Client: The target is an ABM domain-containing protein from a Marinimicrobia bacterium, and its sequence, possibly one domain of the whole, is MALANTPKPPYYAVIFTSQHTGKEKEEYGRTSAKMVDLANKQPGFLGVDSVRDESGKGITSVYWKDKESIDAWRNHPKHKKVKKRGRAIWYENYFLRIAKVEKDYGKI
The starting binder is a nanobody, numbered here sequentially along its chain: QVQLVESGGGLVQAEGSLRLSCLVSGDITNMYLIGWYRQAPGKQREFVARIDFFGLIDYADSVRGRFTISKDNSKKTLYLQMGSLQPEDTAVYYCRLYSGDEYWGQGTQVTVSS

Predicted structure:
Amino acid sequence: MALANTPKPPYYAVIFTSQHTGKEKEEYGRTSAKMVDLANKQPGFLGVDSVRDESGKGITSVYWKDKESIDAWRNHPKHKKVKKRGRAIWYENYFLRIAKVEKDYGKI
Amino acid sequence: QVQLVESGGGLVQAEGSLRLSCLVSGDITNMYLIGWYRQAPGKQREFVARIDFFGLIDYADSVRGRFTISKDNSKKTLYLQMGSLQPEDTAVYYCRLYSGDEYWGQGTQVTVSS
């Protein structure tokens, strides 16, 4: 579970904050794993960082080459179906932010 | 060639503590869902605790408040800190990983004496 290792900016970050309901935790785990695997195979996918605490509050940042890649992923049929279930069952609250990363630095 | 090797089992008195470890080795890119299961003699294997890719933790009701699951991604190691152990916790404890395929460790024996 290494930190995401993104190329030099610019690129985009899709930041998903959420509160998990605590419902269907095993099914959520299996489904989310399949979605991360699918996203990893999409054109323009650059990486992902994610954490969730014991209360179910979480932050997931997915990194993409460009906005076109984000749009393609948003409209992917399998992802759309999973998002519908997330809204109905898994997330009490959630918010999504799309940001352009213009600079980065650090130790990976 | 993914392998899961449990360690840290042994004999402990009731109300005692143990810390189990599960080392994940081999060519693995993502540890999507990882957890602990246990099997007492003559019983079915039962869920103990798990962590998913996003960090959501779940516990079986029988261990909630007494056991703590954690992982160290840099060491590719899953832990189970077991406290307030009772004879009913006696079992072989198994590590389980889902990473596209399902993997199980060989198990480590935990025996709690009264």
How does it sit?

Consultant: It leans mostly on CDR1 and CDR2, with a lighter CDR3 contribution. All of this is modelled: the structures are computed, and every verdict on binding comes from a predicted interface score, not from an experiment. In CDR2, binder Phe53 covers target Met1, Val36 and Val48, while Phe54 reaches Tyr28, Ser32, Val36, Ser50 and Thr60. Leu56 lies against His20, Lys25, Tyr28 and Arg52, and Asp58 forms a salt bridge with Lys25. In CDR1, Tyr32 packs against Ala33, Val36 and Asp37 and hydrogen-bonds to Asp37. In CDR3, Tyr98 touches Ala33, while Arg96 sits near the like-charged Arg30.

Client: Start with CDR1. What does Y32F do to this design?

Consultant: Predicted binding is reduced. Tyr32 has both a ring and a hydroxyl, and Phe32 keeps only the ring. Losing the polar group that can bond with target Asp37 is a plausible cost, but the mutant's modelled pose is too uncertain to compare contacts. Tyr32 stays.

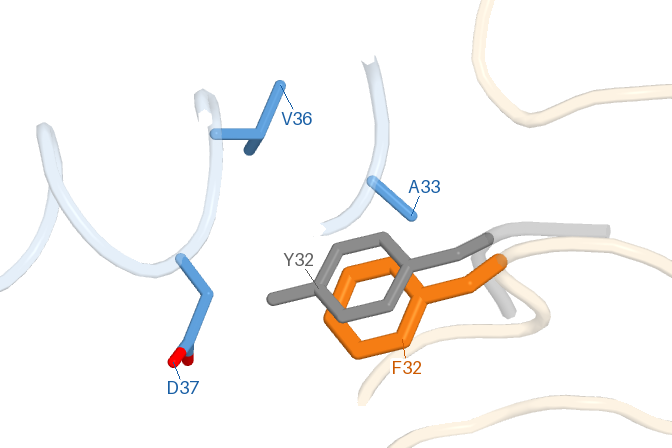
Y32F in close-up, old side chain gray, new one orange, and target residues Ala33, Val36 and Asp37 blue. These views use one predicted model apiece and draw its polar contacts as dashes; the text counts only contacts that most of the models share.

Client: Now two neighbouring CDR2 edits on the same starting design: D52L+F53L. Asp52 rests on target Gly29, and Phe53 covers the Met1 patch.

Consultant: This mutant is predicted to destabilize the complex strongly. Leucine removes a charge at 52 and an aromatic ring at 53, and the lost ring may matter on a patch that includes Met1 and Val36. The edits arrive together, though, and the model gives no trustworthy pose, so the blame can't be divided. Neither is kept.

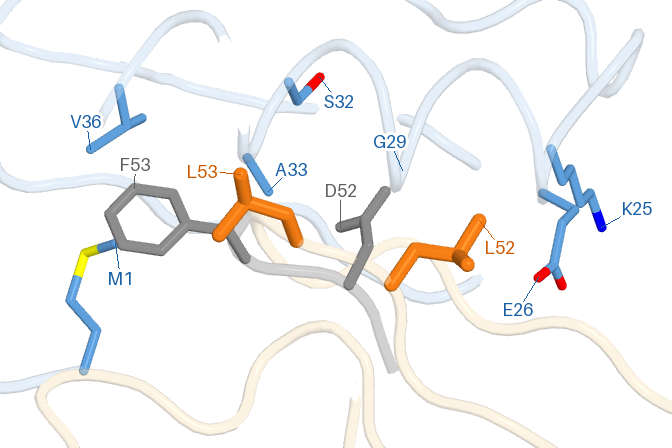
D52L+F53L in close-up, with target residues Met1, Lys25, Glu26, Gly29, Ser32, Ala33 and Val36.

Client: Further along CDR2, still on the starting design, take L56W+I57R. Ile57 holds target Lys25 through a backbone hydrogen bond.

Consultant: Predicted binding is improved, so both edits carry forward into the current lead. Trp56 keeps Leu56's contacts with His20, Lys25, Tyr28 and Arg52, adds Gly56, and its side chain hydrogen-bonds to the backbone of Asp53. Arg57 only grazes Glu54, and the backbone bond to Lys25 is no longer seen. The larger aromatic surface at 56 is a likely contributor, but no mutant here tests either edit alone.

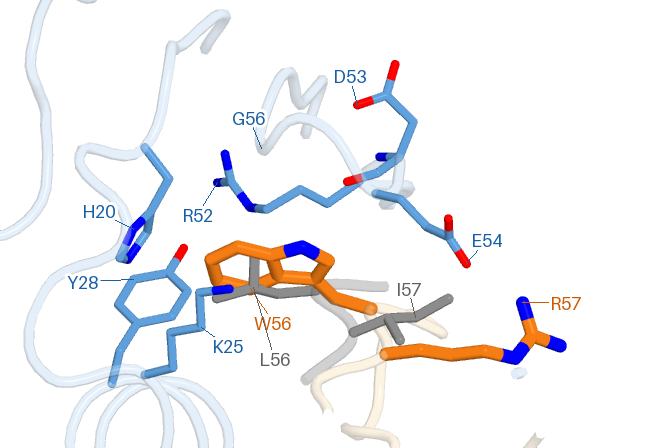
L56W+I57R in close-up, with target residues His20, Lys25, Tyr28, Arg52, Asp53, Glu54 and Gly56.

Client: What if position 56 carries a negative charge instead, W56D on the current lead?

Consultant: It is predicted to destabilize the complex by a large margin. The binder settles into a different pose, where Asp56 forms a salt bridge with target Lys34 and Trp56's broad packing is gone. One new charge pair probably can't replace that much buried surface. Trp56 stays.

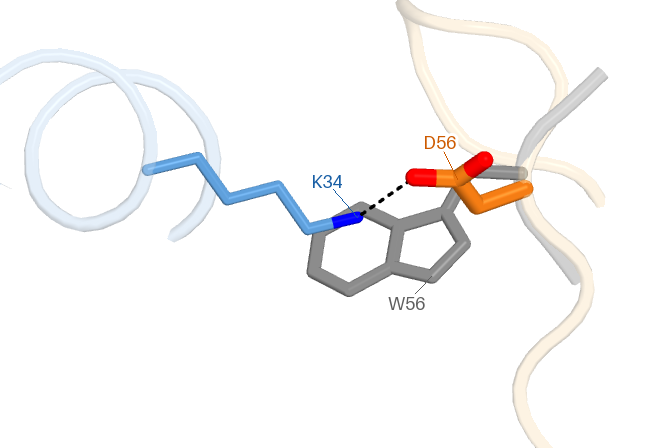
W56D in close-up, the old binder laid onto the new pose, with target residue Lys34.

Client: Next door, Gly55 hardly meets the target, just brushing Arg52. Does G55D change that?

Consultant: Predicted binding is essentially unchanged, and the current lead keeps Gly55. Asp55 makes only glancing contact with Ser50, Val51 and Arg52. Elsewhere, Tyr32 loses its hydrogen bond to Asp37, while Leu33 gains packing on Gly29 and Arg30. The added acid seems too loosely engaged to matter much.

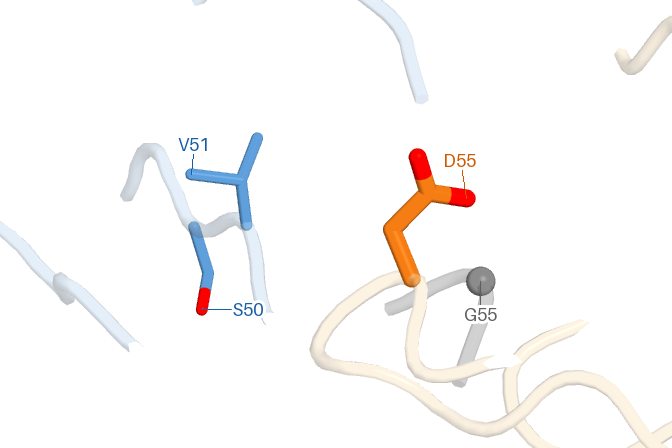
G55D in close-up, with target residues Ser50 and Val51.

Client: Phe54 now packs on target Met1, Val36 and Ser50. How does F54Q fare, trading the ring for an amide?

Consultant: The edit is predicted to stabilize the complex, and Gln54 joins the current lead. It hydrogen-bonds to Tyr28, Ser50, Arg52 and Thr60, packs on Ser50, Val51 and Arg52, and pairs backbone to backbone with Arg52. A polar side chain plausibly suits these polar neighbours better than a ring. The pose also shifts: Tyr32 now bonds to Asn40 instead of Asp37, and Arg96 loses a salt bridge with Glu26 but also its proximity to Arg30.

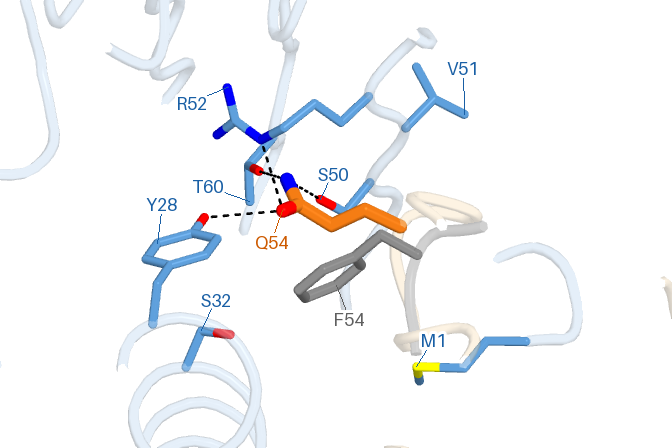
F54Q in close-up, with target residues Met1, Tyr28, Ser32, Ser50, Val51, Arg52 and Thr60.

Client: And a bigger aromatic beside it, F53W? Phe53 currently touches Met1, Ser32, Ala33, Val36 and Ser50.

Consultant: No real change is predicted, so Phe53 remains. Trp53 keeps most of that footprint, adds Val48 and Thr60, and hydrogen-bonds to Ser32. Both side chains are large aromatics, which may be why the patch accepts either. The extra contacts bring no predicted gain.

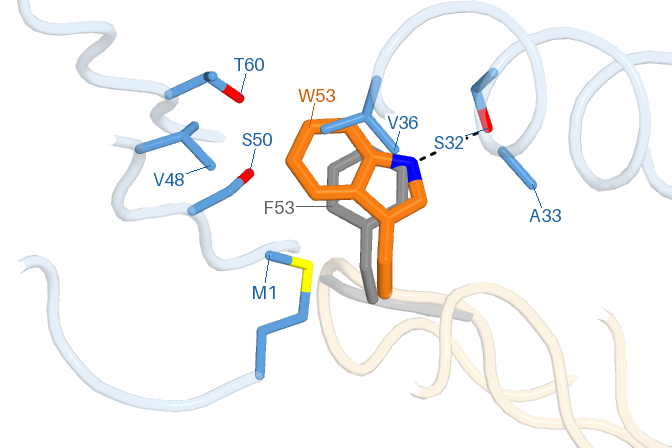
F53W in close-up, with target residues Met1, Ser32, Ala33, Val36, Val48, Ser50 and Thr60.

Client: Then a pair across two loops: L33M in CDR1 with G100D in CDR3, so L33M+G100D.

Consultant: Predicted binding is reduced, and the current lead stands. Met33 packs on Glu26 and Gly29, where Leu33 packed on Arg30 and Ala33. Asp100 merely skims Lys34, much as Gly100 skimmed Asp37. Tyr32 also loses its packing on Met1 and Val36 and swaps its bond to Asn40 for one to Asp37. That rearrangement may contribute, but the contacts don't say which edit is responsible.

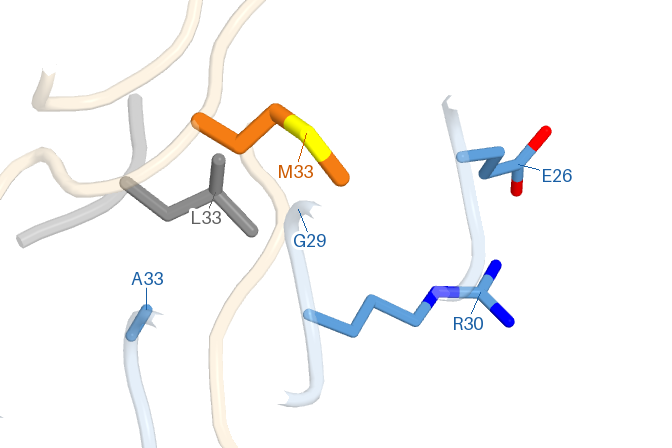
L33M, from the L33M+G100D mutant, in close-up, with target residues Glu26, Gly29, Arg30 and Ala33.

Client: Another pair, D58E+Y98S. Asp58 holds its salt bridge with Lys25, and Tyr98 packs on Ala33, Lys34 and Asp37, with a hydrogen bond to Asp37.

Consultant: This mutant is also predicted to bind less well, so neither edit is adopted. Glu58 still packs on Lys25, but the salt bridge is no longer seen. Ser98 only brushes Arg30 and Ala33. Serine is much smaller than tyrosine, so lost contact area is a fair suspicion, though the two effects can't be separated.

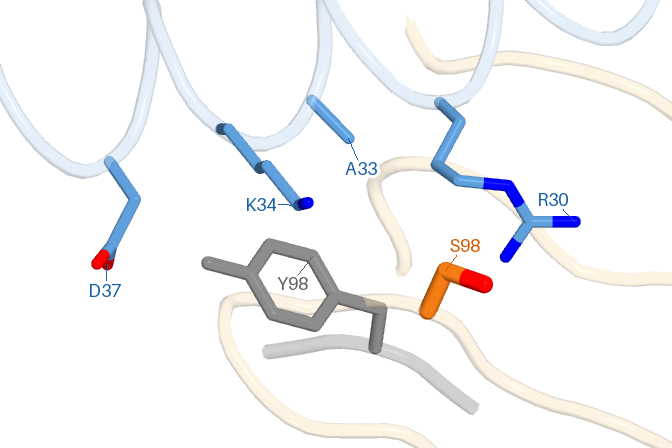
Y98S, from the D58E+Y98S mutant, in close-up, with target residues Arg30, Ala33, Lys34 and Asp37.

Client: Try Y32N+Q54L on the current lead. That replaces the CDR1 tyrosine and puts a greasy side chain where Gln54 makes its hydrogen bonds.

Consultant: The complex is predicted to be strongly destabilized, and both original residues stay. Asn32 lacks an aromatic ring, and Leu54 can't form side-chain hydrogen bonds. Either loss could hurt, but the modelled pose is unreliable and the edits are untested separately in this setting.

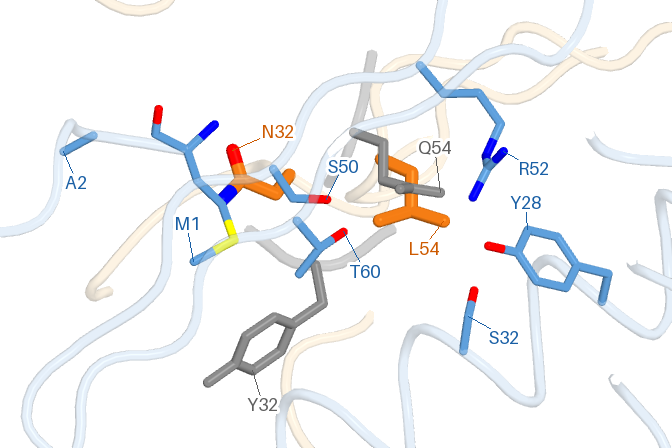
Y32N+Q54L in close-up, the mutant laid onto the earlier pose, with target residues Met1, Ala2, Tyr28, Ser32, Ser50, Arg52 and Thr60.

Client: Back to 56 with a gentler change: W56Y, one aromatic for another.

Consultant: Predicted binding is sharply reduced, and Trp56 is retained. Tyr56 still packs on His20, Lys25, Tyr28, Arg52 and Gly56, and it gains a hydrogen bond to His20. What it loses is the bond to the Asp53 backbone. Tyrosine's smaller ring system may also fill the site less well, yet these contacts don't fully explain so large a drop.

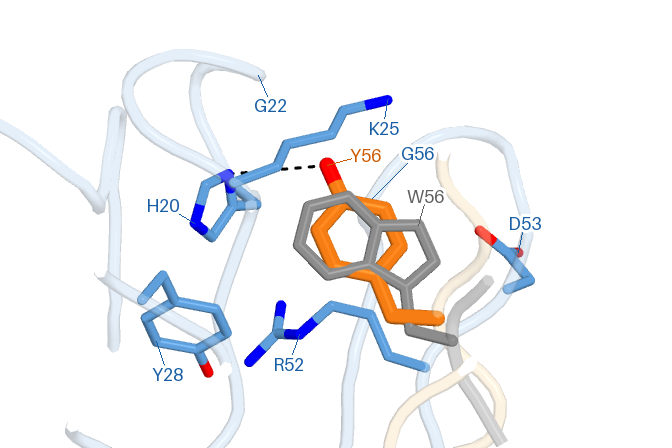
W56Y in close-up, with target residues His20, Gly22, Lys25, Tyr28, Arg52, Asp53 and Gly56.

Client: Does the length of the amide at 54 matter? Q54N keeps the chemistry but shortens the side chain.

Consultant: Predicted binding is about the same, so Gln54 stays by default. Asn54 loses the side-chain hydrogen bonds but keeps its packing on Ser50 and Val51 and the backbone pairing with Arg52. Elsewhere, Asn30 gains a bond to Asp37 and Arg96 a salt bridge with Glu26, which may offset the loss.

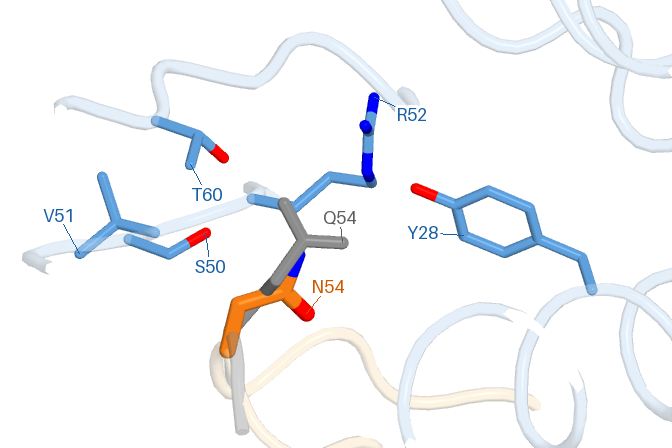
Q54N in close-up, with target residues Tyr28, Ser50, Val51, Arg52 and Thr60.

Client: One more ring at 56: W56H on the current lead.

Consultant: It is predicted to destabilize the complex markedly, so tryptophan holds its place. Histidine is a smaller, more polar ring and probably covers less of this site. The mutant's pose is too uncertain to show which contacts survive.

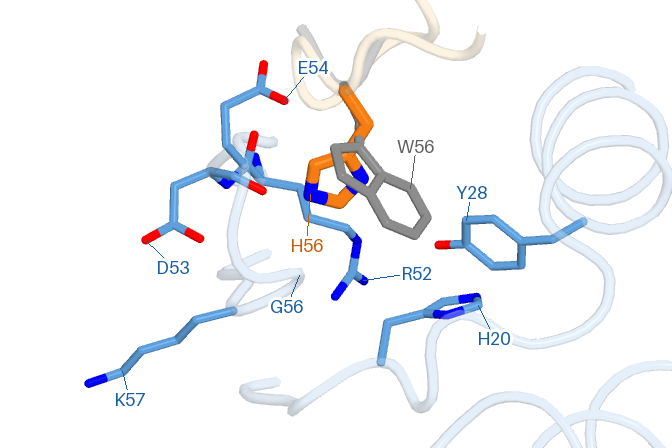
W56H in close-up, the mutant laid onto the earlier pose, with target residues His20, Tyr28, Arg52, Asp53, Glu54, Gly56 and Lys57.

Client: In CDR1, Met31 has only a faint contact with target Met1. What about M31F?

Consultant: Predicted binding is improved, and Phe31 enters the current lead. It packs on Met1, Ala33, Val36, Asp37, Asn40 and Val48, taking over ground that Tyr32 partly gives up. A large nonpolar ring plausibly suits the nonpolar members of that group. Arg96 also regains its salt bridge with Glu26.

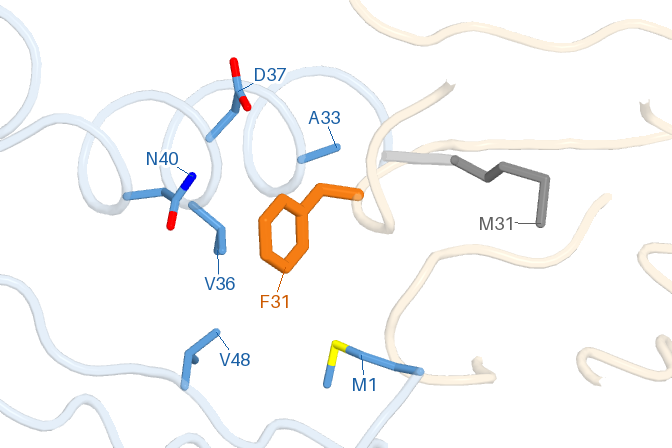
M31F in close-up, the old binder laid onto the new pose, with target residues Met1, Ala33, Val36, Asp37, Asn40 and Val48.

Client: With Phe31 in place, consider F53Y+R57L. Arg57 has only light contact with Lys25 and Glu54.

Consultant: The prediction is a large loss of binding, so Phe53 and Arg57 stay. Tyr53 keeps its predecessor's contacts and adds Ser50, while Leu57 finds no steady partner. The visible damage is next door, where Phe31 loses Met1, Ala33 and Val36. Tyr53's added hydroxyl may disturb that nonpolar cluster, but the pairing leaves the cause open.

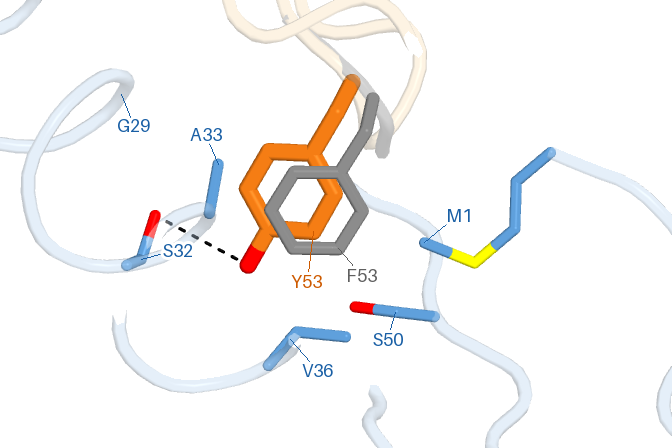
F53Y, from the F53Y+R57L mutant, in close-up, with target residues Met1, Gly29, Ser32, Ala33, Val36 and Ser50.

Client: And Gly55 again, this time with a long positive side chain: G55R.

Consultant: The mutant is predicted to destabilize the complex severely, so glycine remains. Arg55 barely meets Met1 and Arg52. Bringing a positive charge near the target's own Arg52 is a likely problem, and it fits with the negative Asp55 having been tolerated in an earlier lead.

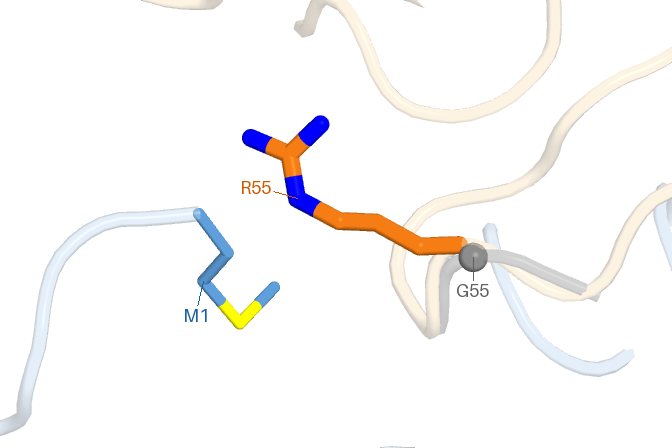
G55R in close-up, with target residue Met1.

Client: Which design comes out on top, then?

Consultant: The lead carrying M31F+F54Q+L56W+I57R is the overall best, with predicted binding far better than the starting design's. Its sequence is QVQLVESGGGLVQAEGSLRLSCLVSGDITNFYLIGWYRQAPGKQREFVARIDFQGWRDYADSVRGRFTISKDNSKKTLYLQMGSLQPEDTAVYYCRLYSGDEYWGQGTQVTVSS

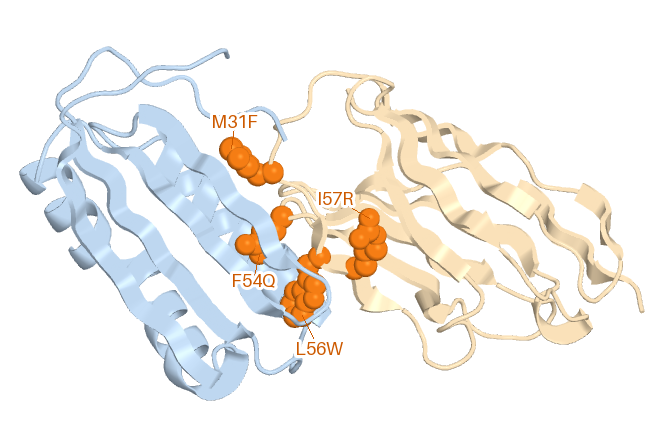
The whole final complex, target pale blue and binder pale orange, with the side chains that differ from the start, at 31, 54, 56 and 57, as orange spheres.

Client: So what does this target want from a binder?

Consultant: The predictions favor large aromatics over the patch around Met1, Ala33 and Val36: phenylalanine at 31, and phenylalanine or tryptophan at 53. Tyrosine at 53 remains doubtful, since it was tried only alongside R57L. Position 56 is the most demanding. It favors tryptophan against His20, Lys25, Tyr28 and Arg52, and aspartate, tyrosine and histidine all cost heavily there.

At 54, beside Ser50 and Arg52, an amide is favored. Glutamine is predicted to beat phenylalanine, asparagine does about as well, and leucine looks poor only in a combined mutant. Tyrosine at 32 is worth keeping, since losing just its hydroxyl was unfavorable in the starting design. Aspartate at 58 suits Lys25 and tyrosine at 98 offers useful surface, but their replacements were tested only together. Arginines at 50 and 96 can pair with Glu26, though Arg30 lies close by and neither position was varied.

What to avoid is a positive charge at 55, near Arg52, and a small or charged side chain at 56. Leucine at 33 and glycine at 100 are reasonable to leave alone, with the caveat that they were changed only as a pair. Arginine at 57 is less certain still: it arrived with Trp56, touches little, and has no isolated test.